Nanobody design against a rubrerythrin-domain protein

The target was a rubrerythrin diiron-binding domain-containing protein from Nitrospinota: MVVTNSELLELSIKIEREGQRFYSQLAKHVDDEKVGEFLKLMVKEEAAHEIHFKKLLETECDCGWENDEDLKRLVKENFQTDIFPPLEEILSQLPRFEGLEKAFDFAIEAENVAVEFYRILGKACTNFELKTNILLLEKAEMEHCKVVGTLKKRVLENLS

The starting binder was this nanobody: QVQLQESGGGLVQPGGSLRLSCTASESILSILLMGWYRQISGKERELVARIMGESGVTDYSDSVKGRFTITRDNTKNTVYLQMNSLKRGDTAVYYCNAIVFKGDDLVDIWGQGTQVTVSS

This is the structural model for those sequences.
Amino acid sequence: MVVTNSELLELSIKIEREGQRFYSQLAKHVDDEKVGEFLKLMVKEEAAHEIHFKKLLETECDCGWENDEDLKRLVKENFQTDIFPPLEEILSQLPRFEGLEKAFDFAIEAENVAVEFYRILGKACTNFELKTNILLLEKAEMEHCKVVGTLKKRVLENLS
Amino acid sequence: QVQLQESGGGLVQPGGSLRLSCTASESILSILLMGWYRQISGKERELVARIMGESGVTDYSDSVKGRFTITRDNTKNTVYLQMNSLKRGDTAVYYCNAIVFKGDDLVDIWGQGTQVTVSS
Repeated sequence: MVVTNSELLELSIKIEREGQRFYSQLAKHVDDEKVGEFLKLMVKEEAAHEIHFKKLLETECDCGWENDEDLKRLVKENFQTDIFPPLEEILSQLPRFEGLEKAFDFAIEAENVAVEFYRILGKACTNFELKTNILLLEKAEMEHCKVVGTLKKRVLENLS
Repeated sequence: QVQLQESGGGLVQPGGSLRLSCTASESILSILLMGWYRQISGKERELVARIMGESGVTDYSDSVKGRFTITRDNTKNTVYLQMNSLKRGDTAVYYCNAIVFKGDDLVDIWGQGTQVTVSS
């Protein structure tokens, strides 16, 4: 199976859109005003990433991605399913504390998948400027993991 | 602990410009969020502009959009607020704010404030 530049860009766009939808919805379910503000800022950040990838897709980016086993595995594992959880399903089936706990835990796992995706994408990239931008995206997603973990603790402590 | 040093305030005529600076004692890449709030006399402190430390994503209050620009210089650990087309209603004490991790907690750090006065 050969993975095209367009498929990788579309997967990148998908990841960023899923995050936007998830965090925008999560912001509606938390009462803590500071937590809500951070979630909305994360939505803006992911929207900026999506716009970047859309421009690369529209300009038929010469992205220089070499197909290797890690890249093929990553696409195969993530192309068929969403990496961010279906928030409303989680929250509708569980009590508030447990639903939010699970939602945050799944979000952290989704951010870890995004980190791995961008790490592999950056490693496979031969276009120097794009590689640099992807490594910055990897770091941004690592920061998202840390932020979401901190927000989880704050939200759950306020419910108990 | 992160400390913030503000500068750049002063007296300016309507339509004029000023640039505020806020220098952090630690790398601004390790700071989650930096920005400015202002306190107009007789009112509560309000958001002006903020910038995420890693991504550089910005957020502005509606009252300053198109007139104010927040930027950062990672090599100087400094965030700037360029204020153009200043109005009398922009007169306030401007406070730098940073949000940092302290262990597992998010903590607000505030500067001392710098006065901006727009008057003829």

The site lay on the target's helices, where nonpolar Phe38, Leu41 and Val147 were accompanied by acidic Glu37, Glu45 and Glu143 and by basic Lys34, Lys44, Lys139 and Lys153. The nanobody met it with all three binding loops, CDR1, CDR2 and CDR3. Residues were numbered sequentially along each chain, without an antibody numbering scheme.

None of these binders was made or assayed; every structure and outcome was computed. At each step a script edited the parent, meaning the best nanobody so far, and the edits were carried forward only if the variant outranked it.

Step 1. Binding to the target under p.Glu54Leu was predicted to be greatly improved. In CDR2, Glu54 had rested against target Lys139 and formed a salt bridge with it. Leucine gave up the bridge, kept the packing and also reached target Ala140. Lysine has a long hydrocarbon stem, and leucine's fit there may have been worth more than a charge pair competing with water. This variant became the parent.

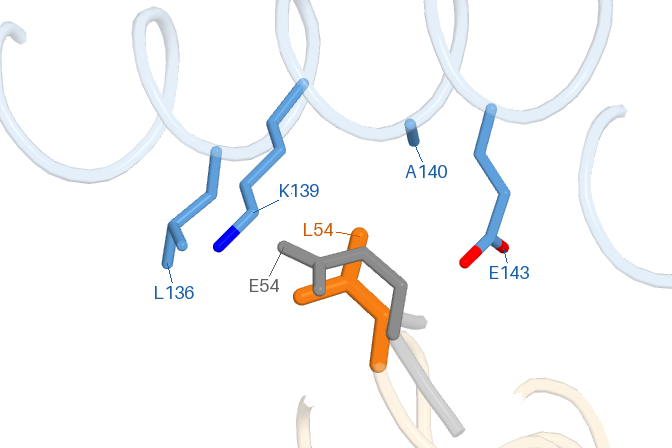
The p.Glu54Leu edit, with the old side chain gray, the new one orange, and target Leu136, Lys139, Ala140 and Glu143 blue. These views use one predicted model apiece and draw its polar contacts as dashes; the discussion ignores those that don't recur across predictions.

Step 2. Per the model, p.Asp104Gly probably impaired recognition of the target. Asp104, in CDR3, had made a salt bridge to target Lys153 and a backbone hydrogen bond to target Thr150. Glycine merely grazed that threonine. In this parent, apparently, nothing made up for the lost polar links, and the edit was dropped.

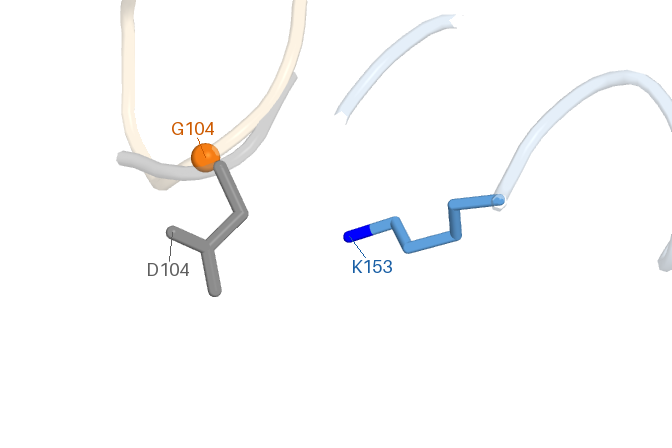
The p.Asp104Gly edit beside target Lys153.

Step 3. For the p.Leu32Pro + p.Asp104Tyr + p.Leu106Ile + p.Asp108Glu variant, the computed strength of binding shrank sharply. In CDR1, Pro32 kept target Phe38 but lacked leucine's reach to target Glu143 and Val147. In CDR3, Tyr104 traded aspartate's polar links for packing against target Gly149 and Lys153, Ile106 left target Phe38 and Thr150 for Arg154, and Glu108 preserved the bridge to target Lys34. New contacts from binder Phe101 evidently did not compensate.

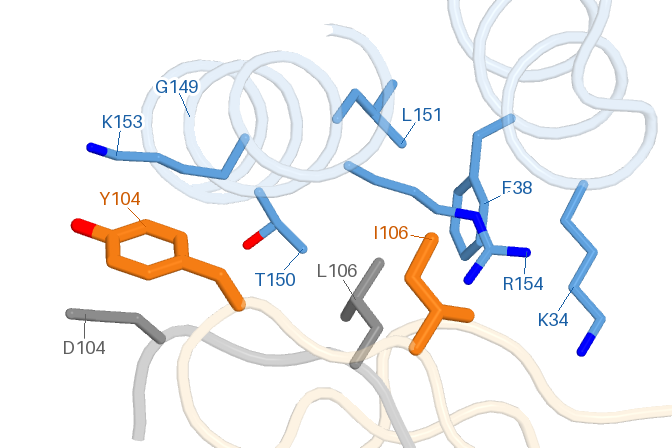
The p.Asp104Tyr + p.Leu106Ile edits among target Phe38, Gly149, Thr150, Lys153 and Arg154.

Step 4. Modelled binding strength for the p.Ser55Tyr + p.Asp59Phe variant seemed far lower than for the parent. In CDR2, Ser55 had hydrogen-bonded to target Glu45, while Asp59 had touched target Leu41 and paired with target Lys44. The variant could not be placed reliably, so its contacts were unknown. Exchanging two small polar groups for aromatic rings plausibly cost both fit and polar pairing.

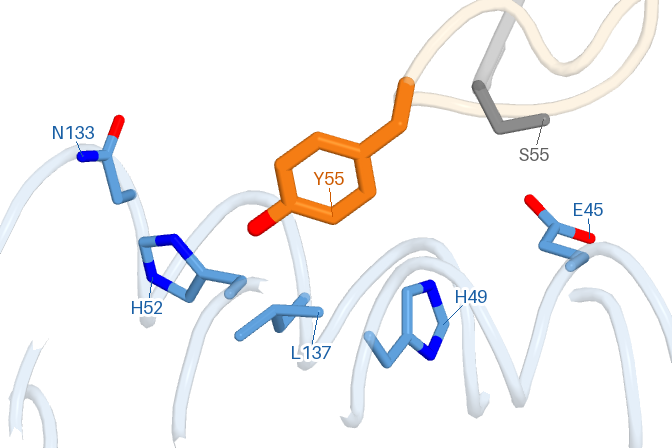
The p.Ser55Tyr edit with target Glu45, His49 and His52.

Step 5. Under p.Leu54Trp + p.Phe101Leu, predicted binding was severely impaired. Binder Leu54 had lain against target Lys139 and Ala140, and Phe101, in CDR3, against target Lys146 and Val147. No trustworthy arrangement of the complex emerged. Tryptophan may have been too large, but its effect could not be separated from the loss of the CDR3 ring.

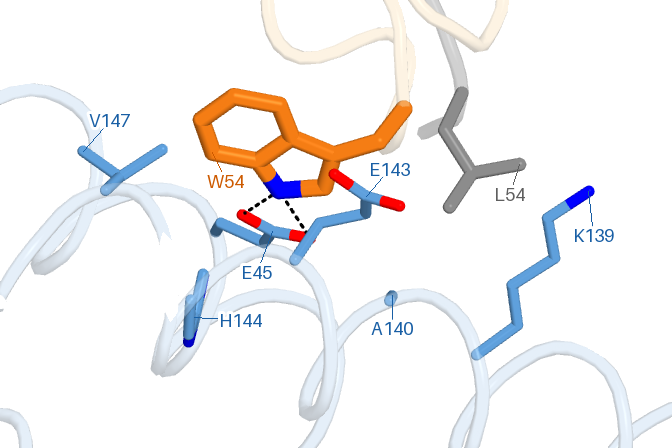
The p.Leu54Trp edit near target Lys139, Ala140, Glu143 and His144.

Step 6. According to the model, p.Ser55Leu probably weakened recognition a great deal. Serine's hydrogen bond and packing with target Glu45 disappeared, and leucine settled against target His49 instead. Binder Leu54 picked up target Leu136, while binder Leu32 lost target Glu143. This lone edit suggested that a small hydroxyl facing the carboxylate was worth more than added nonpolar surface.

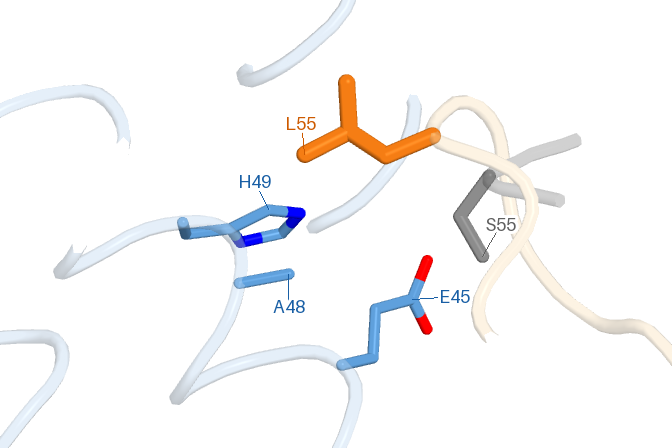
The p.Ser55Leu edit with target Glu45, Ala48 and His49.

Step 7. For the p.Leu33Ile + p.Ser55Thr variant, the expected strength of binding shrank. Ile33, in CDR1, still touched target Phe38 and Leu41, and Thr55 still hydrogen-bonded to target Glu45. The losses lay elsewhere: binder Leu32 left target Phe38, and binder Thr58 lost its backbone hydrogen bond to target Lys44. Both new side chains branch close to the backbone, which may have nudged their neighbors.

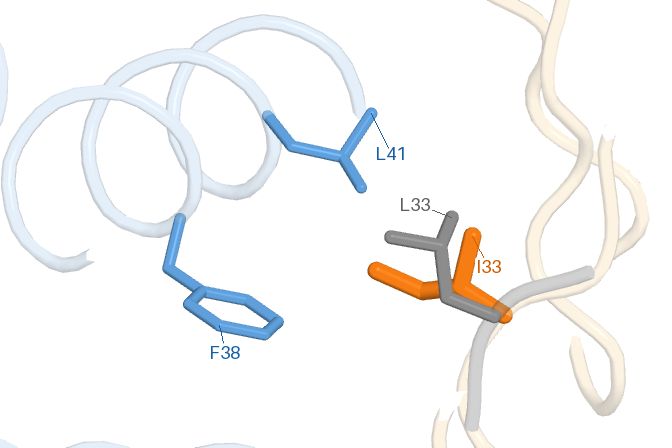
The p.Leu33Ile edit beside target Phe38 and Leu41.

Step 8. Predicted binding for p.Leu33Gly + p.Ser55Lys + p.Asp59Ser + p.Leu106Phe seemed much weaker than for the parent. The two leucines had covered target Phe38, Leu41 and Thr150 between them, and the serine and aspartate had held target Glu45 and Lys44. With all three loops altered and no dependable structure to inspect, no single edit could be blamed.

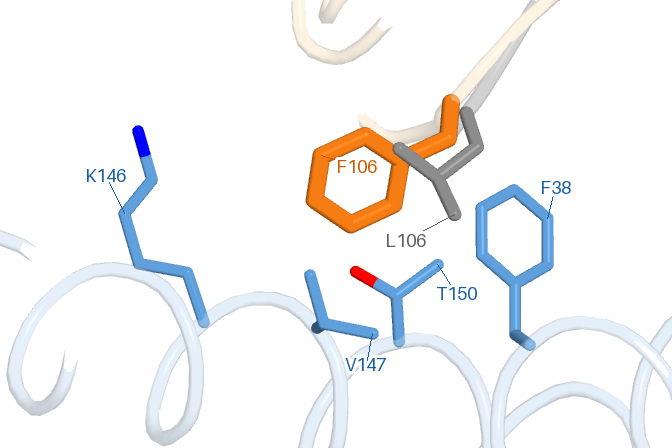
The p.Leu106Phe edit, overlaid on the parent's pose, with target Phe38, Lys146, Val147 and Thr150.

Step 9. Binding under p.Leu33Phe + p.Ser55Arg + p.Val57Tyr + p.Asp59Ile was computed to be heavily impaired. The original residues had met target Phe38, Leu41, Lys44 and Glu45, with CDR2's Val57 lying against the last two. The variant's placement was uncertain. Added bulk may have crowded this stretch of helix, and isoleucine could not replace aspartate's salt bridge to target Lys44.

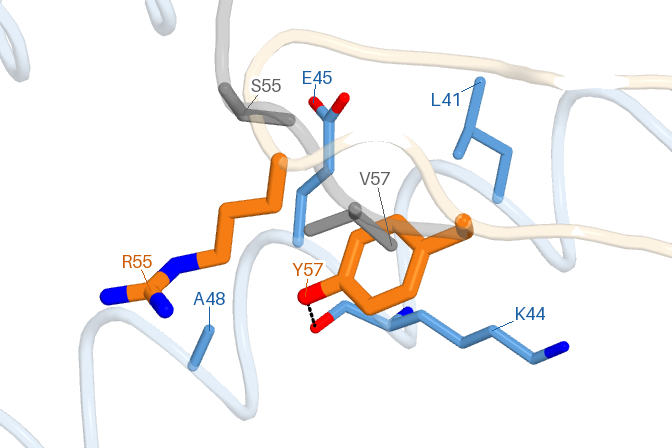
The p.Ser55Arg + p.Val57Tyr edits with target Leu41, Lys44, Glu45 and Ala48.

Step 10. Per the model, p.Leu32Val + p.Met52Asn probably impaired recognition. The shorter Val32 only skimmed target Phe38, Glu143 and Val147, where leucine had packed. In CDR2, Asn52 gained hydrogen bonds to target Glu45 and Glu143 but lost methionine's contact with target Leu41. Binder Arg50 also left that leucine, and binder Thr58 lost its bond to target Lys44. The new hydrogen bonds apparently did not repay these losses.

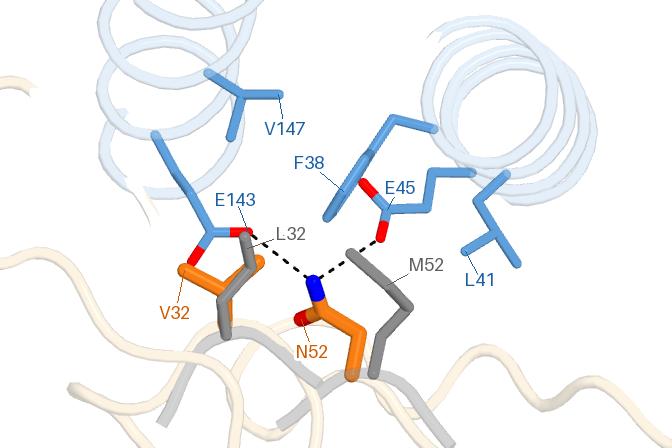
The p.Leu32Val + p.Met52Asn edits among target Phe38, Leu41, Glu45, Glu143 and Val147.

Step 11. For the p.Arg50Lys + p.Asp105Glu variant, predicted binding strength fell steeply. Lys50, in CDR2, kept the bridge to target Glu37 but lost arginine's packing against target Leu41. In CDR3, Asp105 had only brushed target Thr150, and glutamate found no lasting partner. Binder Met52 and Thr58 also lost contacts with target Glu45 and Lys44, respectively. Both charges were conserved, so side-chain shape presumably mattered.

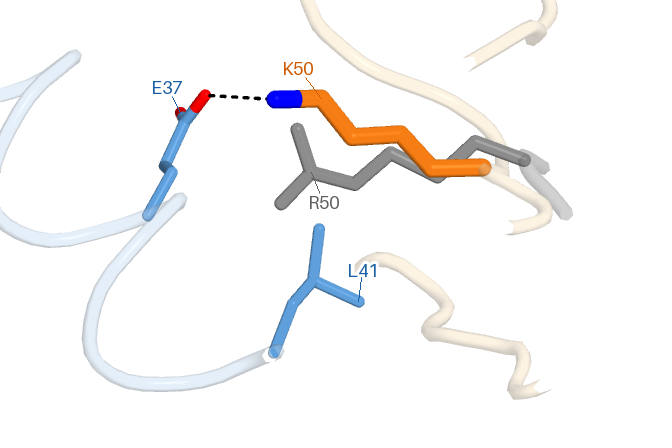
The p.Arg50Lys edit beside target Glu37 and Leu41.

Step 12. Computed binding strength for p.Leu32Tyr + p.Ser55Ala + p.Ile99Lys + p.Leu106Met seemed far below the parent's. Binder Leu32, Leu106 and CDR3's Ile99 had all gathered around target Phe38. The model found no convincing placement for the variant. A charge beside that aromatic ring was one possible cause, and removal of the hydroxyl that had bonded to target Glu45 was another.

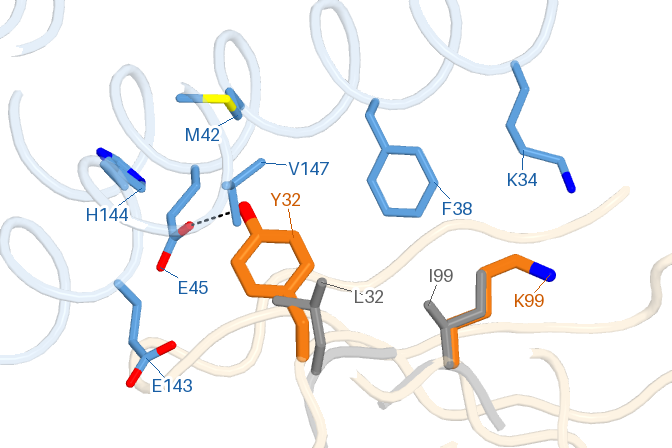
The p.Leu32Tyr + p.Ile99Lys edits with target Lys34, Phe38, Glu143 and Val147.

Step 13. Under p.Ile99Pro + p.Phe101Thr + p.Asp104Glu + p.Leu106Ile, binding was predicted to be greatly impaired. These CDR3 positions had engaged target Phe38, Lys146, Val147, Thr150 and Lys153, and their new contacts could not be assigned with confidence. Proline restricts the backbone and threonine offers less surface than phenylalanine, so loop shape and packing may both have suffered.

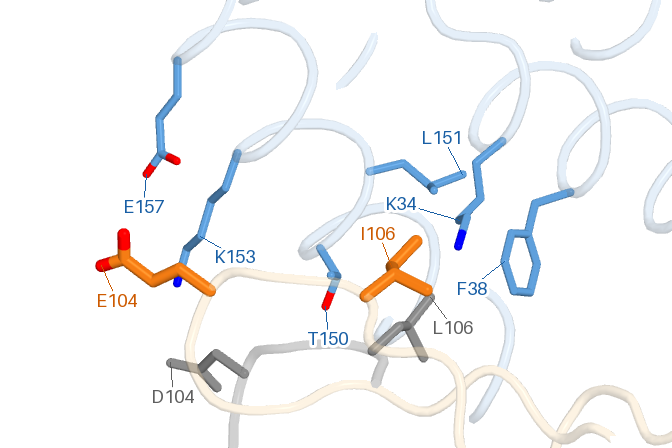
The p.Asp104Glu + p.Leu106Ile edits near target Phe38, Thr150, Leu151 and Lys153.

Step 14. Per the model, p.Leu33Trp + p.Met52Arg + p.Ile99Val + p.Phe101Ile probably enhanced recognition. Arg52 kept methionine's packing, added target Phe38 and formed salt bridges with target Glu45 and Glu143. Trp33 extended to target Lys34, Ile101 retained target Lys146 and Val147, and Val99 withdrew from target Phe38. Elsewhere, binder Asp105 paired with target Arg154, and binder Leu106 moved from target Phe38 to Lys34 and Leu151. Arginine's match to two acids was an attractive explanation, though no variant isolated it. All four edits passed into the new parent.

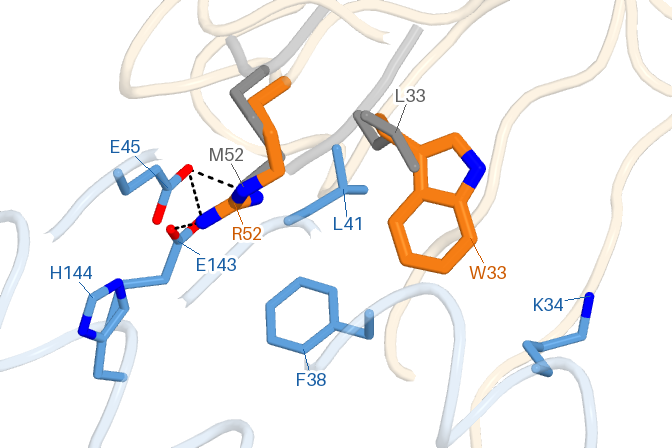
The p.Leu33Trp + p.Met52Arg edits among target Lys34, Phe38, Leu41, Glu45 and Glu143.

Step 15. For the p.Arg52Asn + p.Leu54Phe variant, modelled binding strength shrank drastically. Asn52 offered a hydrogen bond to target Glu45 in place of arginine's bridges and packing. Phe54 gained target Leu136 but lost target Glu143, while binder Ser55 and Thr58 let go of target Glu45 and Lys44. Some packing returned elsewhere, but the thinning of CDR2's polar network probably outweighed it.

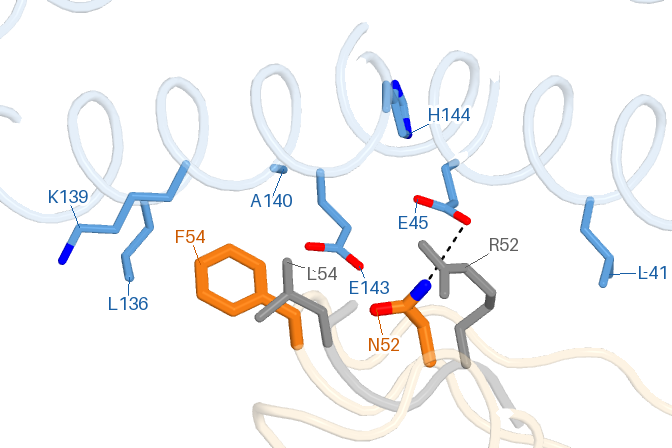
The p.Arg52Asn + p.Leu54Phe edits with target Glu45, Leu136, Lys139 and Glu143.

Step 16. Predicted binding strength for p.Trp33Ala + p.Asp104Gly seemed higher than for the parent. Of tryptophan's partners, Ala33 kept only target Phe38, and Gly104 gave up the bridge to target Lys153. Binder Arg50, however, now packed against target Phe38 and Leu41, perhaps using the vacated room, although it also approached the like charge of target Lys34. Binder Asp105 and the backbone of binder Gly103 held target Lys153, which might explain why the glycine rejected in step 2 was tolerated here. Neither edit could be credited alone, and both were carried forward.

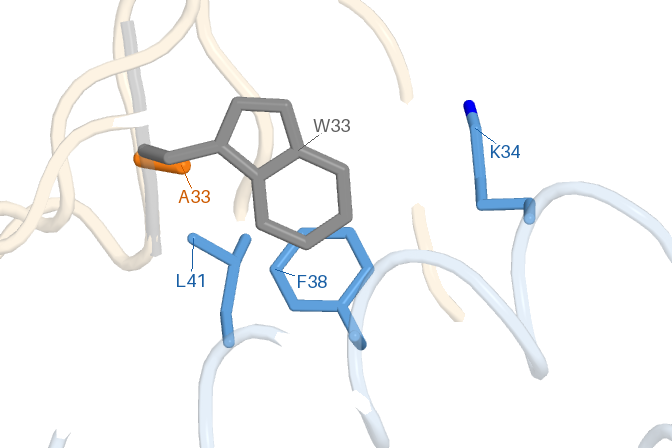
The p.Trp33Ala edit beside target Lys34, Phe38 and Leu41.

Step 17. Binding under p.Leu54Ile + p.Ser55Arg was expected to be strongly impaired. Binder Leu54 had rested on target Lys139 and Glu143, and binder Ser55 had hydrogen-bonded to target Glu45. The variant yielded no reliable complex. Arginine's charge complemented that glutamate, but its length may not have fitted, and isoleucine's branching could also have contributed.

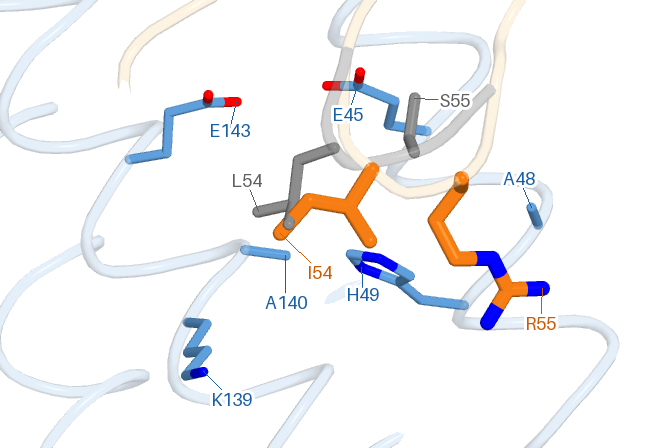
The p.Leu54Ile + p.Ser55Arg edits, overlaid on the parent's pose, with target Glu45, His49, Lys139 and Glu143.

The best design overall came from step 16. It differed from the start by p.Leu33Ala + p.Met52Arg + p.Glu54Leu + p.Ile99Val + p.Phe101Ile + p.Asp104Gly, and was predicted to bind far better, with a confidently modelled interface.

Its sequence was: QVQLQESGGGLVQPGGSLRLSCTASESILSILAMGWYRQISGKERELVARIRGLSGVTDYSDSVKGRFTITRDNTKNTVYLQMNSLKRGDTAVYYCNAVVIKGGDLVDIWGQGTQVTVSS

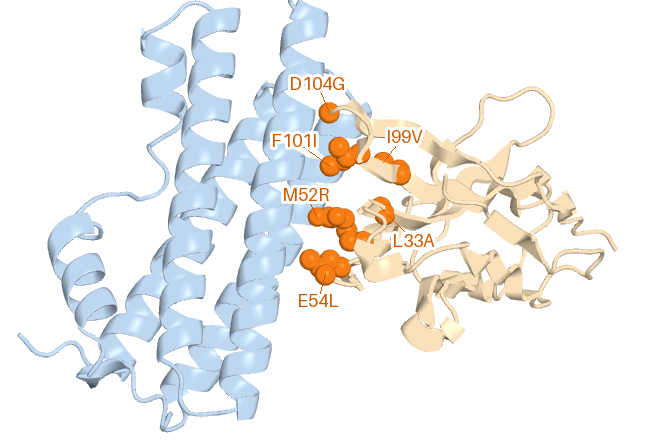
The whole final complex, with the target pale blue, the binder pale orange and side chains that differ from the start as orange spheres.

So what did this target want? The predictions favored nonpolar cover for target Phe38 and Val147, supplied by binder Leu32, Ala33, Val99, Ile101 and Leu106, with no need for bulk at position 33. In CDR2, they favored leucine at 54 against target Lys139, the only gain traced to a single edit. They also favored designs with arginines at 50 and 52, which packed against target Phe38 and Leu41 while their charges met target Glu37, Glu45 and Glu143. Binder Ser55 supplied a small hydroxyl for target Glu45, and binder Asp59, Asp105 and Asp108 answered target Lys44, Lys153 and Lys34, respectively.

The clearest thing to avoid was replacing binder Ser55, since every variant that did so ranked lower, although only leucine was tried alone. Variants that replaced binder Leu32, Arg50, Asp59 or Leu106, or put an aromatic ring at 54, also fell, always in company with other edits. Similar chemistry was no guarantee of a safe swap, and a glycine that hurt one parent appeared in the best design, so the predictions favored judging each side chain together with its neighbors.